# Mutations in a nanobody designed against a FAS1-like dehydratase domain-containing protein

The target is a FAS1-like dehydratase domain-containing protein from Bacillaceae.

Target sequence: MIDKKWIGAKTDWIPITVTSKQIEQFCQTIDEKNPLYLDKHAAKKAGYEDILLPPTYPILFWQRLKIPWLIGDFTMIQSEQSFSYKQTLIANKRYHCQIDLKKLRTRGKQQFIVHRLSIVDKDKLAATSDTTMVLRYTEE

Starting nanobody, numbered sequentially along the chain: QVQLQESGGGLVQAGGSLRLSCAVSGITFWLSVFYWYRQAPGKQRELVAIIFPFGLTNYADSAKGRFTISRDNTKNTVYLQMDNLKPEDTAVYYCNALLNGVSYWGQGTQVTVSS

Predicted complex (target, then binder):
């Protein structure tokens, strides 16, 4: 189980740059055809420097972070995500991301947890994503 | 040593149901993206369904409303529930995992739908 001492803990900040090819592959995966994610000319006409990341793309940033408290044998029996954008994320731009443990409540063999993924453009917050999850631990 | 082992295929009459299983080991299961693909004889492999971490799913048009992908993090197993099966669903079905840009494939399980 995650110890309550981890409440408020944060991962290291890591650099994130998403290439146009990665976005194209993701769009193919989710059958997304919006030219803002696939055509640089369309994105530039809309006022962006490059194609956009689809709004759900930051789910994949979880794979790149080391989360020292989220280890051991558990089952994620429920999860839910929300996203909040202050700026649109674009391809080939350097961002940094971090996850922090916002809330933790233990009830028996289950933990109710909120993590926040933060994405920054230098010193400015670009987006956040809150992930609410329920973890179940086996006896022993 | 990532292993993906599909099971649950077989012969079923049109209109019937099957549940495919993909047992996964050697990879961080809850963090992985999982896919079901299928390949009929003489055809290209095609996507059937996807499940992301935290429950986001997507389906090919041919699967929508009939197939359901799910994951059980307790058993490190991905499922494909296939309902209202049609002869055109006959194919080898493959489980695929994606983690950190690396893709891992199972050996496949045969599904045959007779009319």
């Amino acid at each position: 189980m995650i110890d309550k001492k981890w409440i408020g803990a944060k991962t290291d900040w890591i650099p994130i740059t998403v290439t146009s090819k990665q976005i194209e592959q993701f769009c193919q995966t989710i059958d997304e055809k919006n030219p803002l994610y696939l055509d640089k000319h369309a994105a530039k006409k809309a006022g962006y420097e490059d194609i956009l990341l689809p709004p759900t793309y930051p789910i994949l940033f979880w794979q790149r972070l080391k989360i020292p408290w989220l280890i051991g044998d558990f089952t994620m029996i429920q999860s839910e995500q929300s996203f909040s954008y202050k700026q649109t994320l674009i391809a080939n731009k350097r961002y940094h991301c971090q996850i922090d443990l916002k809330k933790l409540r233990t009830r028996g063999k289950q933990q109710f947890i909120v993590h926040r993924l933060s994405i920054v453009d230098k010193d400015k917050l670009a987006a956040t994503s809150d992930t609410t999850m329920v973890l179940r631990y086996t006896e022993e | 040593q990532v292993q993906l082992q599909e099971s649950g295929g077989g012969l079923v009459q049109a209109g019937g149901s099957l549940r495919l299983s993909c047992a996964v080991s050697g990879i961080t299961f809850w963090l992985s993206v999982f896919y079901w693909y299928r390949q009929a004889p003489g055809k290209q492999r095609e996507l059937v369904a996807i499940i992301f971490p935290f429950g986001l799913t997507n389906y090919a048009d041919s699967a929508k409303g009939r197939f359901t992908i799910s994951r059980d993090n307790t058993k490190n197993t991905v499922y494909l529930q296939m309902d209202n099966l049609k002869p055109e669903d006959t194919a080898v079905y493959y489980c695929n995992a994606l983690l950190n840009g690396v893709s891992y494939w199972g050996q496949g399980t045969q599904v045959t739908v007779s009319s």

All structures and effects on binding are predicted by computer rather than measured.

## Round 1: N58M and N100R

Binder N58 in CDR2 touches target I30 and hydrogen-bonds to its backbone, while N100 in CDR3 rests against target Q63 and bonds to it through its own backbone. The double mutant scores above the starting design and becomes the parent sequence. M58 trades its hydrogen bond for a purely nonpolar contact with I30, and R100 adds a bond to the Q63 backbone. Either could explain the gain.

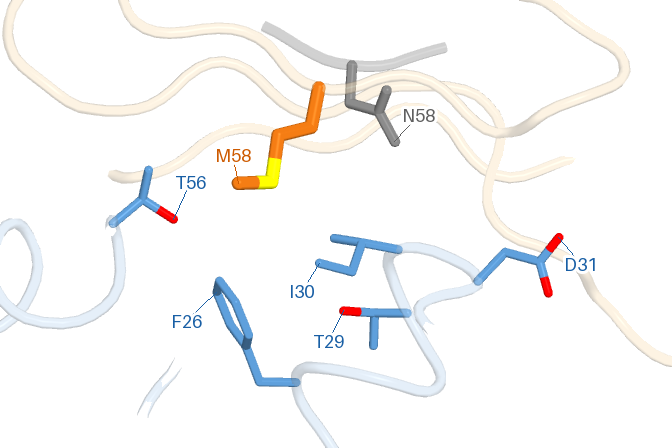
N58M near target F26, T29 and I30, with the old side chain gray, the new one orange and target residues blue. These views use one predicted model apiece and draw its polar contacts as dashes; a bond that most other predictions lack is treated as absent in the text.

## Round 2: S32R

In CDR1, binder S32 only grazes target Q63. Arginine here scores far below the parent sequence, and the complex cannot be modelled reliably. There may be too little room for a long, charged side chain.

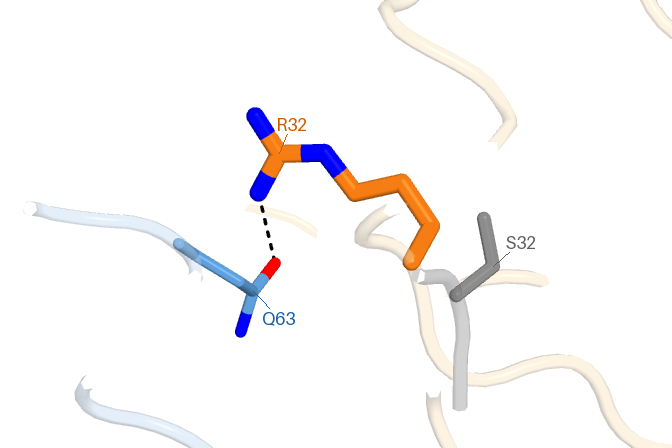
S32R beside target Q63.

## Round 3: L31F and P53R

Binder L31 in CDR1 lies against target W62 and Q63, with a backbone hydrogen bond to the latter, and P53 in CDR2 touches target I59. The pair scores far below the parent sequence. No dependable binding arrangement emerges, so contacts cannot apportion the loss.

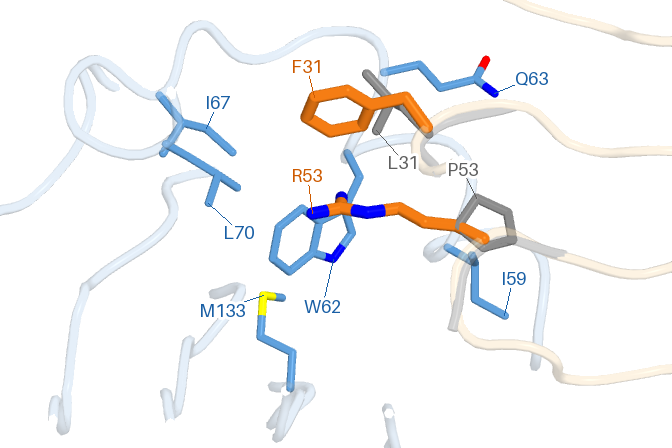
L31F and P53R, laid onto the parent's pose, near target I59, W62 and Q63.

## Round 4: S32K and F52Y

Binder S32 borders target Q63, and F52 in CDR2 sits against target F26 and L60. This variant scores far below the parent sequence, and its placement is uncertain. Lysine may share arginine's difficulty at position 32, or the tyrosine hydroxyl may be unwelcome among nonpolar neighbors.

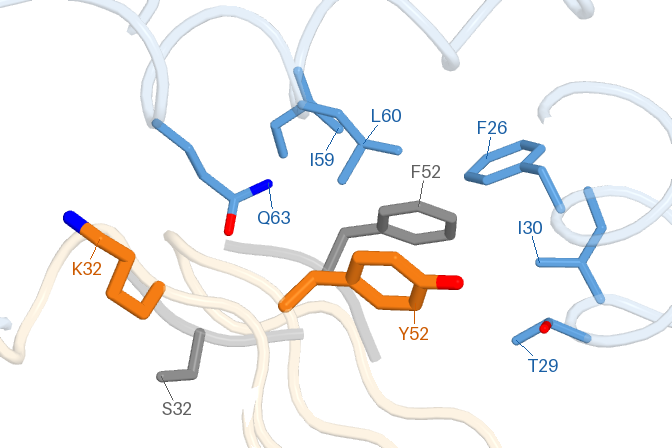
S32K and F52Y with target F26, L60 and Q63.

## Round 5: Y35K and Y59V

Binder Y35 in CDR1 brushes target T29, whereas Y59 in CDR2 has no consistent partner. The result scores about level with the parent sequence, which is retained. K35 and V59 are similarly peripheral, which probably explains the tolerance, although binder I50 loses contact with target I30.

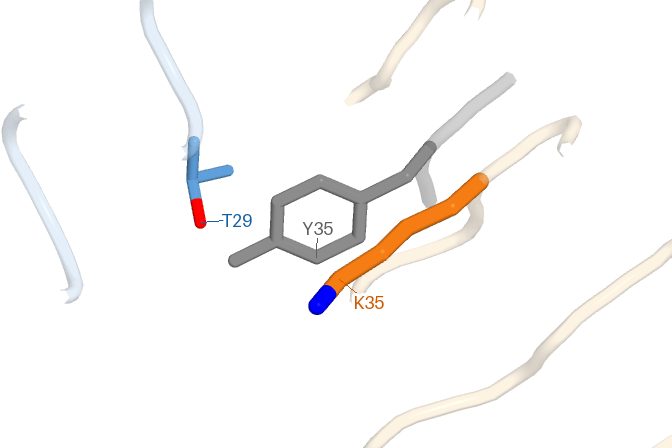
Y35K beside target T29.

## Round 6: I50L

Binder I50 in CDR2 meets I30 on a target helix. Leucine scores above the parent sequence and is carried forward. L50 touches the same residue, so the contacts offer no clear explanation, though its different branching may fit better.

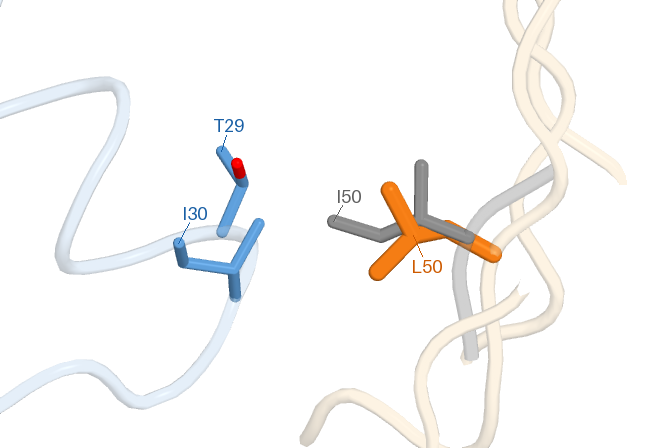
I50L with target T29 and I30.

## Round 7: P53F and L99F

Binder P53 contacts target I59, and L99 in CDR3 contacts target Q63. With both replaced, the design scores below the parent sequence. F99 keeps its partner, and F53 spreads across target I59, L60, W62 and Q63. However, binder W30 exchanges target M76 for G72, and binder L47 and L50 leave target I30. The added bulk may shift the nanobody at the expense of established packing.

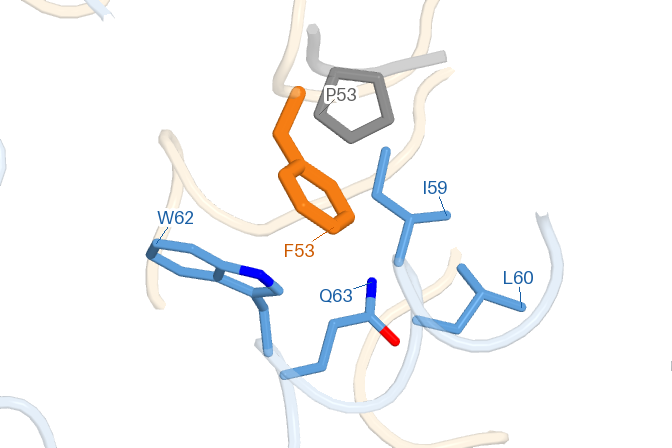
P53F among target I59, L60, W62 and Q63.

## Round 8: W30I and L99S

Binder W30 in CDR1 nestles among target W62, L70, F74 and M76, while L99 lies on target Q63. Together the mutations score far below the parent sequence. The new isoleucine reaches only F74, and S99 hardly meets Q63. Binder L31, L47 and L50 also lose packing. Isoleucine is probably too small for this hydrophobic patch, though L99S may contribute to the loss.

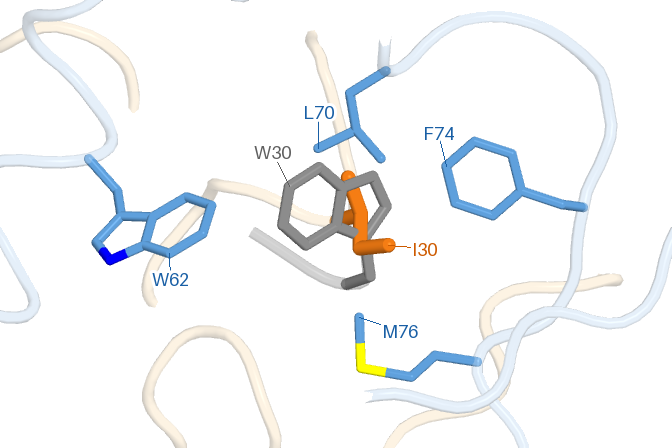
W30I with target W62, L70, F74 and M76.

## Round 9: L56I and S103H

Binder L56 in CDR2 touches target T56 and I59, and S103 in CDR3 makes no lasting contact. The combination scores above the parent sequence and replaces it. I56 switches to F83 on a target strand, and H103 reaches target T29. Binder F52 now touches T56, and framework Y37 hydrogen-bonds to the T29 backbone. The broader interface plausibly accounts for the gain.

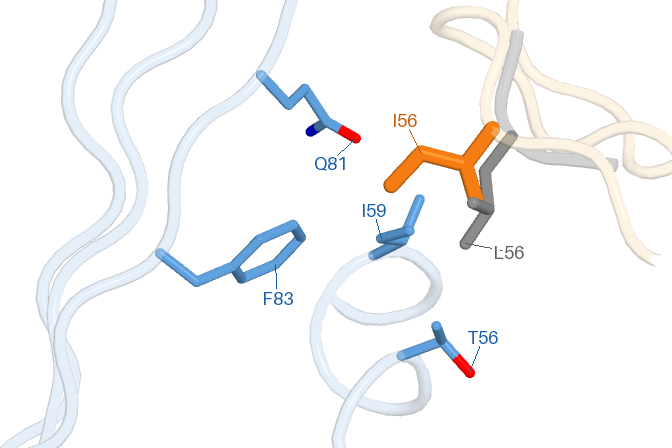
L56I near target T56, I59, Q81 and F83.

## Round 10: L31F and L99G

Binder L31 and L99 both lean on target Q63, and L31 also touches target W62. This pair scores far below the parent sequence. F31 holds Q63 but loses W62, and G99 makes almost no contact. Binder Y35 loses a hydrogen bond to target T29, and binder F52 and I56 each lose a packing partner, suggesting a disturbance that spreads across the interface.

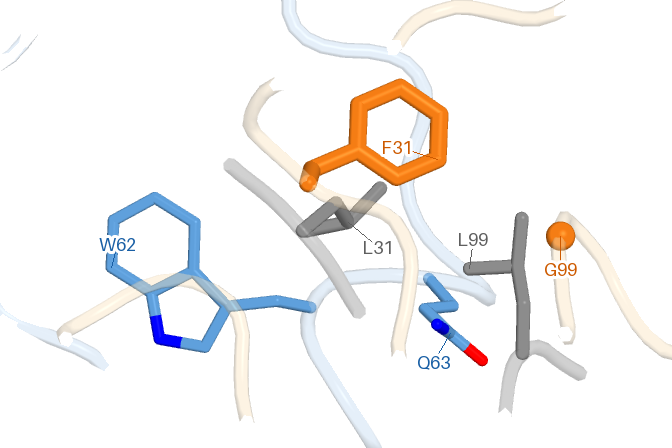
L31F and L99G with target W62 and Q63.

## Round 11: P53R

Binder P53, which rests on target I59, now changes alone. Arginine scores far below the parent sequence and leaves no trustworthy model of the complex. Together with the P53F variant, this suggests that the site suits a compact residue, and proline may also help shape the loop.

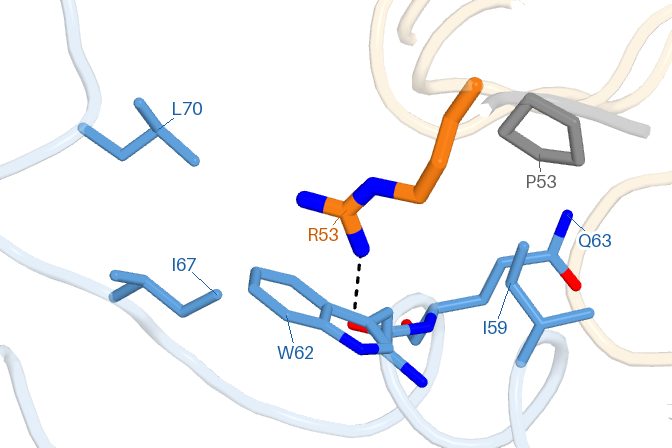
P53R near target I59, W62 and Q63.

## Round 12: L31T

Threonine replaces binder L31, which spans target W62 and Q63. The mutant scores far below the parent sequence. T31 preserves the Q63 interactions but misses W62, and binder I56 separates from target F83. Since F31 also misses W62, leucine's shape probably matters as well as its nonpolar character.

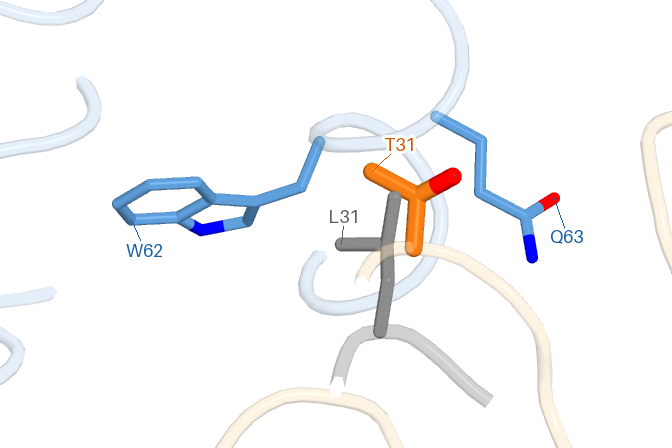
L31T beside target W62 and Q63.

## Round 13: H103K

Binder H103 lies against target T29. With lysine there, the design scores below the parent sequence. K103 scarcely reaches T29, and binder Y35 and Y37 lose their hydrogen bonds to it, although binder I56 gains target I59. The histidine ring may steady this polar cluster better than a flexible, charged chain.

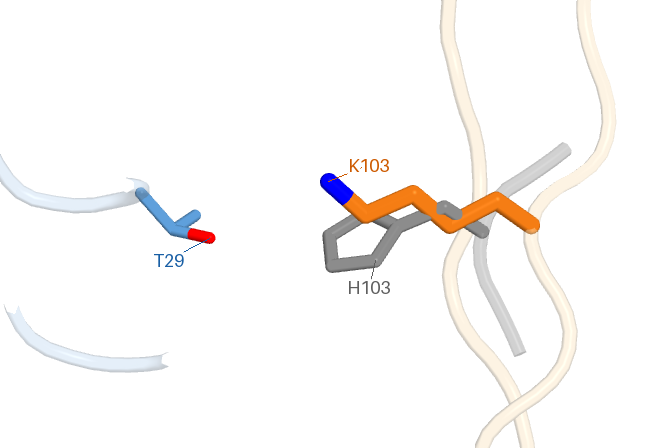
H103K next to target T29.

## Round 14: F52H and L98T

Binder F52 covers target F26, T56 and I59, and the backbone of L98 in CDR3 bonds to target Q63. The variant scores far below the parent sequence. H52 loses T56, T98 loses the Q63 bond, and both tyrosine bonds to target T29 disappear. Binder D61 also approaches the like-charged target D31. A more polar ring may suit this nonpolar site poorly, but its effect is not isolated.

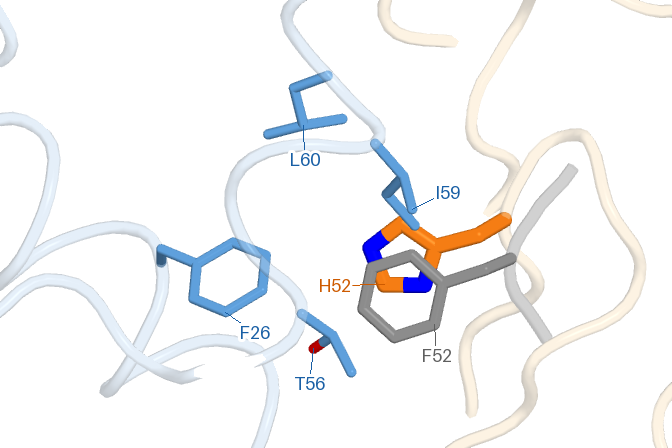
F52H with target F26, T56, I59 and L60.

## Round 15: L31Y and L98A

Binder L31 and L98 both make backbone hydrogen bonds to target Q63, with L31 also against target W62. The double mutant scores far below the parent sequence and cannot be placed with confidence. Tyrosine may fit poorly at position 31, though L98A could also be responsible.

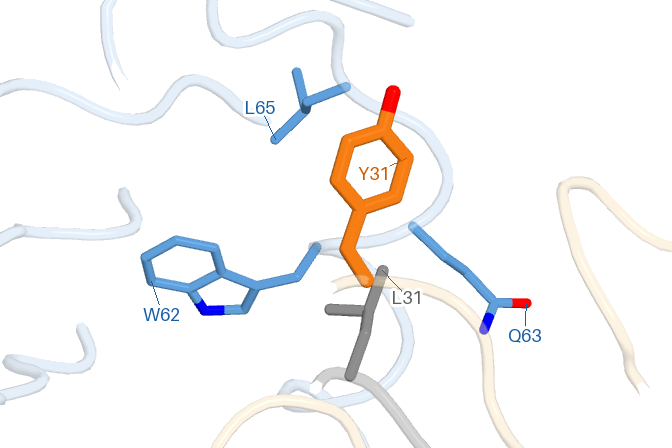
L31Y near target W62, Q63 and L65.

## Round 16: F52R

The ring of binder F52 contacts target F26, T56 and I59. Arginine in its place scores far below the parent sequence. R52 keeps only F26, and the tyrosine bonds to target T29 are lost, despite new packing by binder L50 and F54. This largely hydrophobic surface probably compensates poorly for burying a charge.

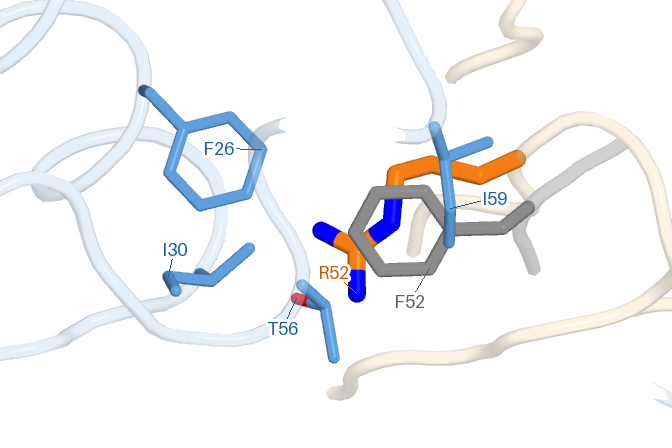
F52R among target F26, I30, T56 and I59.

## The design with I50L, L56I, N58M, N100R and S103H

The best design is the parent sequence established in round 9. It scores far above the starting nanobody, and its interface is predicted with confidence.

Final sequence: QVQLQESGGGLVQAGGSLRLSCAVSGITFWLSVFYWYRQAPGKQRELVALIFPFGITMYADSAKGRFTISRDNTKNTVYLQMDNLKPEDTAVYYCNALLRGVHYWGQGTQVTVSS

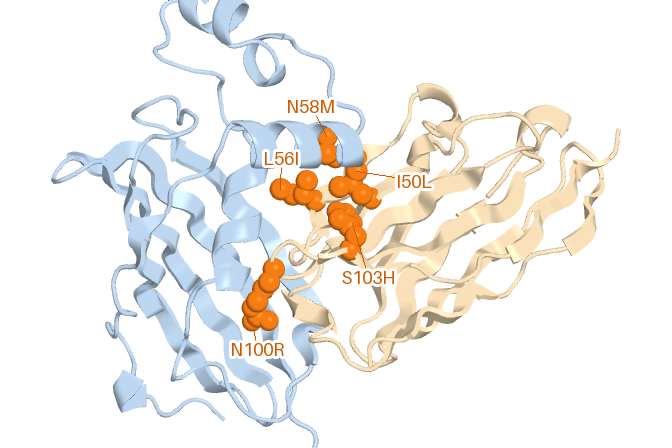
The final complex, with the target pale blue, the binder pale orange and side chains that differ from the start as orange spheres.

## What the predictions favor

The predictions favor closely fitted hydrophobic residues in CDR1 and CDR2: a large aromatic at binder position 30, leucine at 31, phenylalanine at 52 and compact proline at 53. These cover the target surface around F26, I59, W62 and F74. Binder F54, never mutated, reaches the target strands and bonds through its backbone to target S79.

Around this core, the favored design sets nonpolar L50 and M58 against target I30, and I56 against target F83. Binder Y35, Y37 and H103 engage target T29, while L98, L99 and R100 hold target Q63 through packing and hydrogen bonds. Support for I56, M58 and R100 comes only from paired mutations.

The predictions argue against long, charged side chains at binder positions 32, 52, 53 and 103, and against the tested replacements of L31. Paired mutations also caution against shrinking W30, L98 or L99, making F52 more polar, or adding bulk that gains local contacts while displacing others.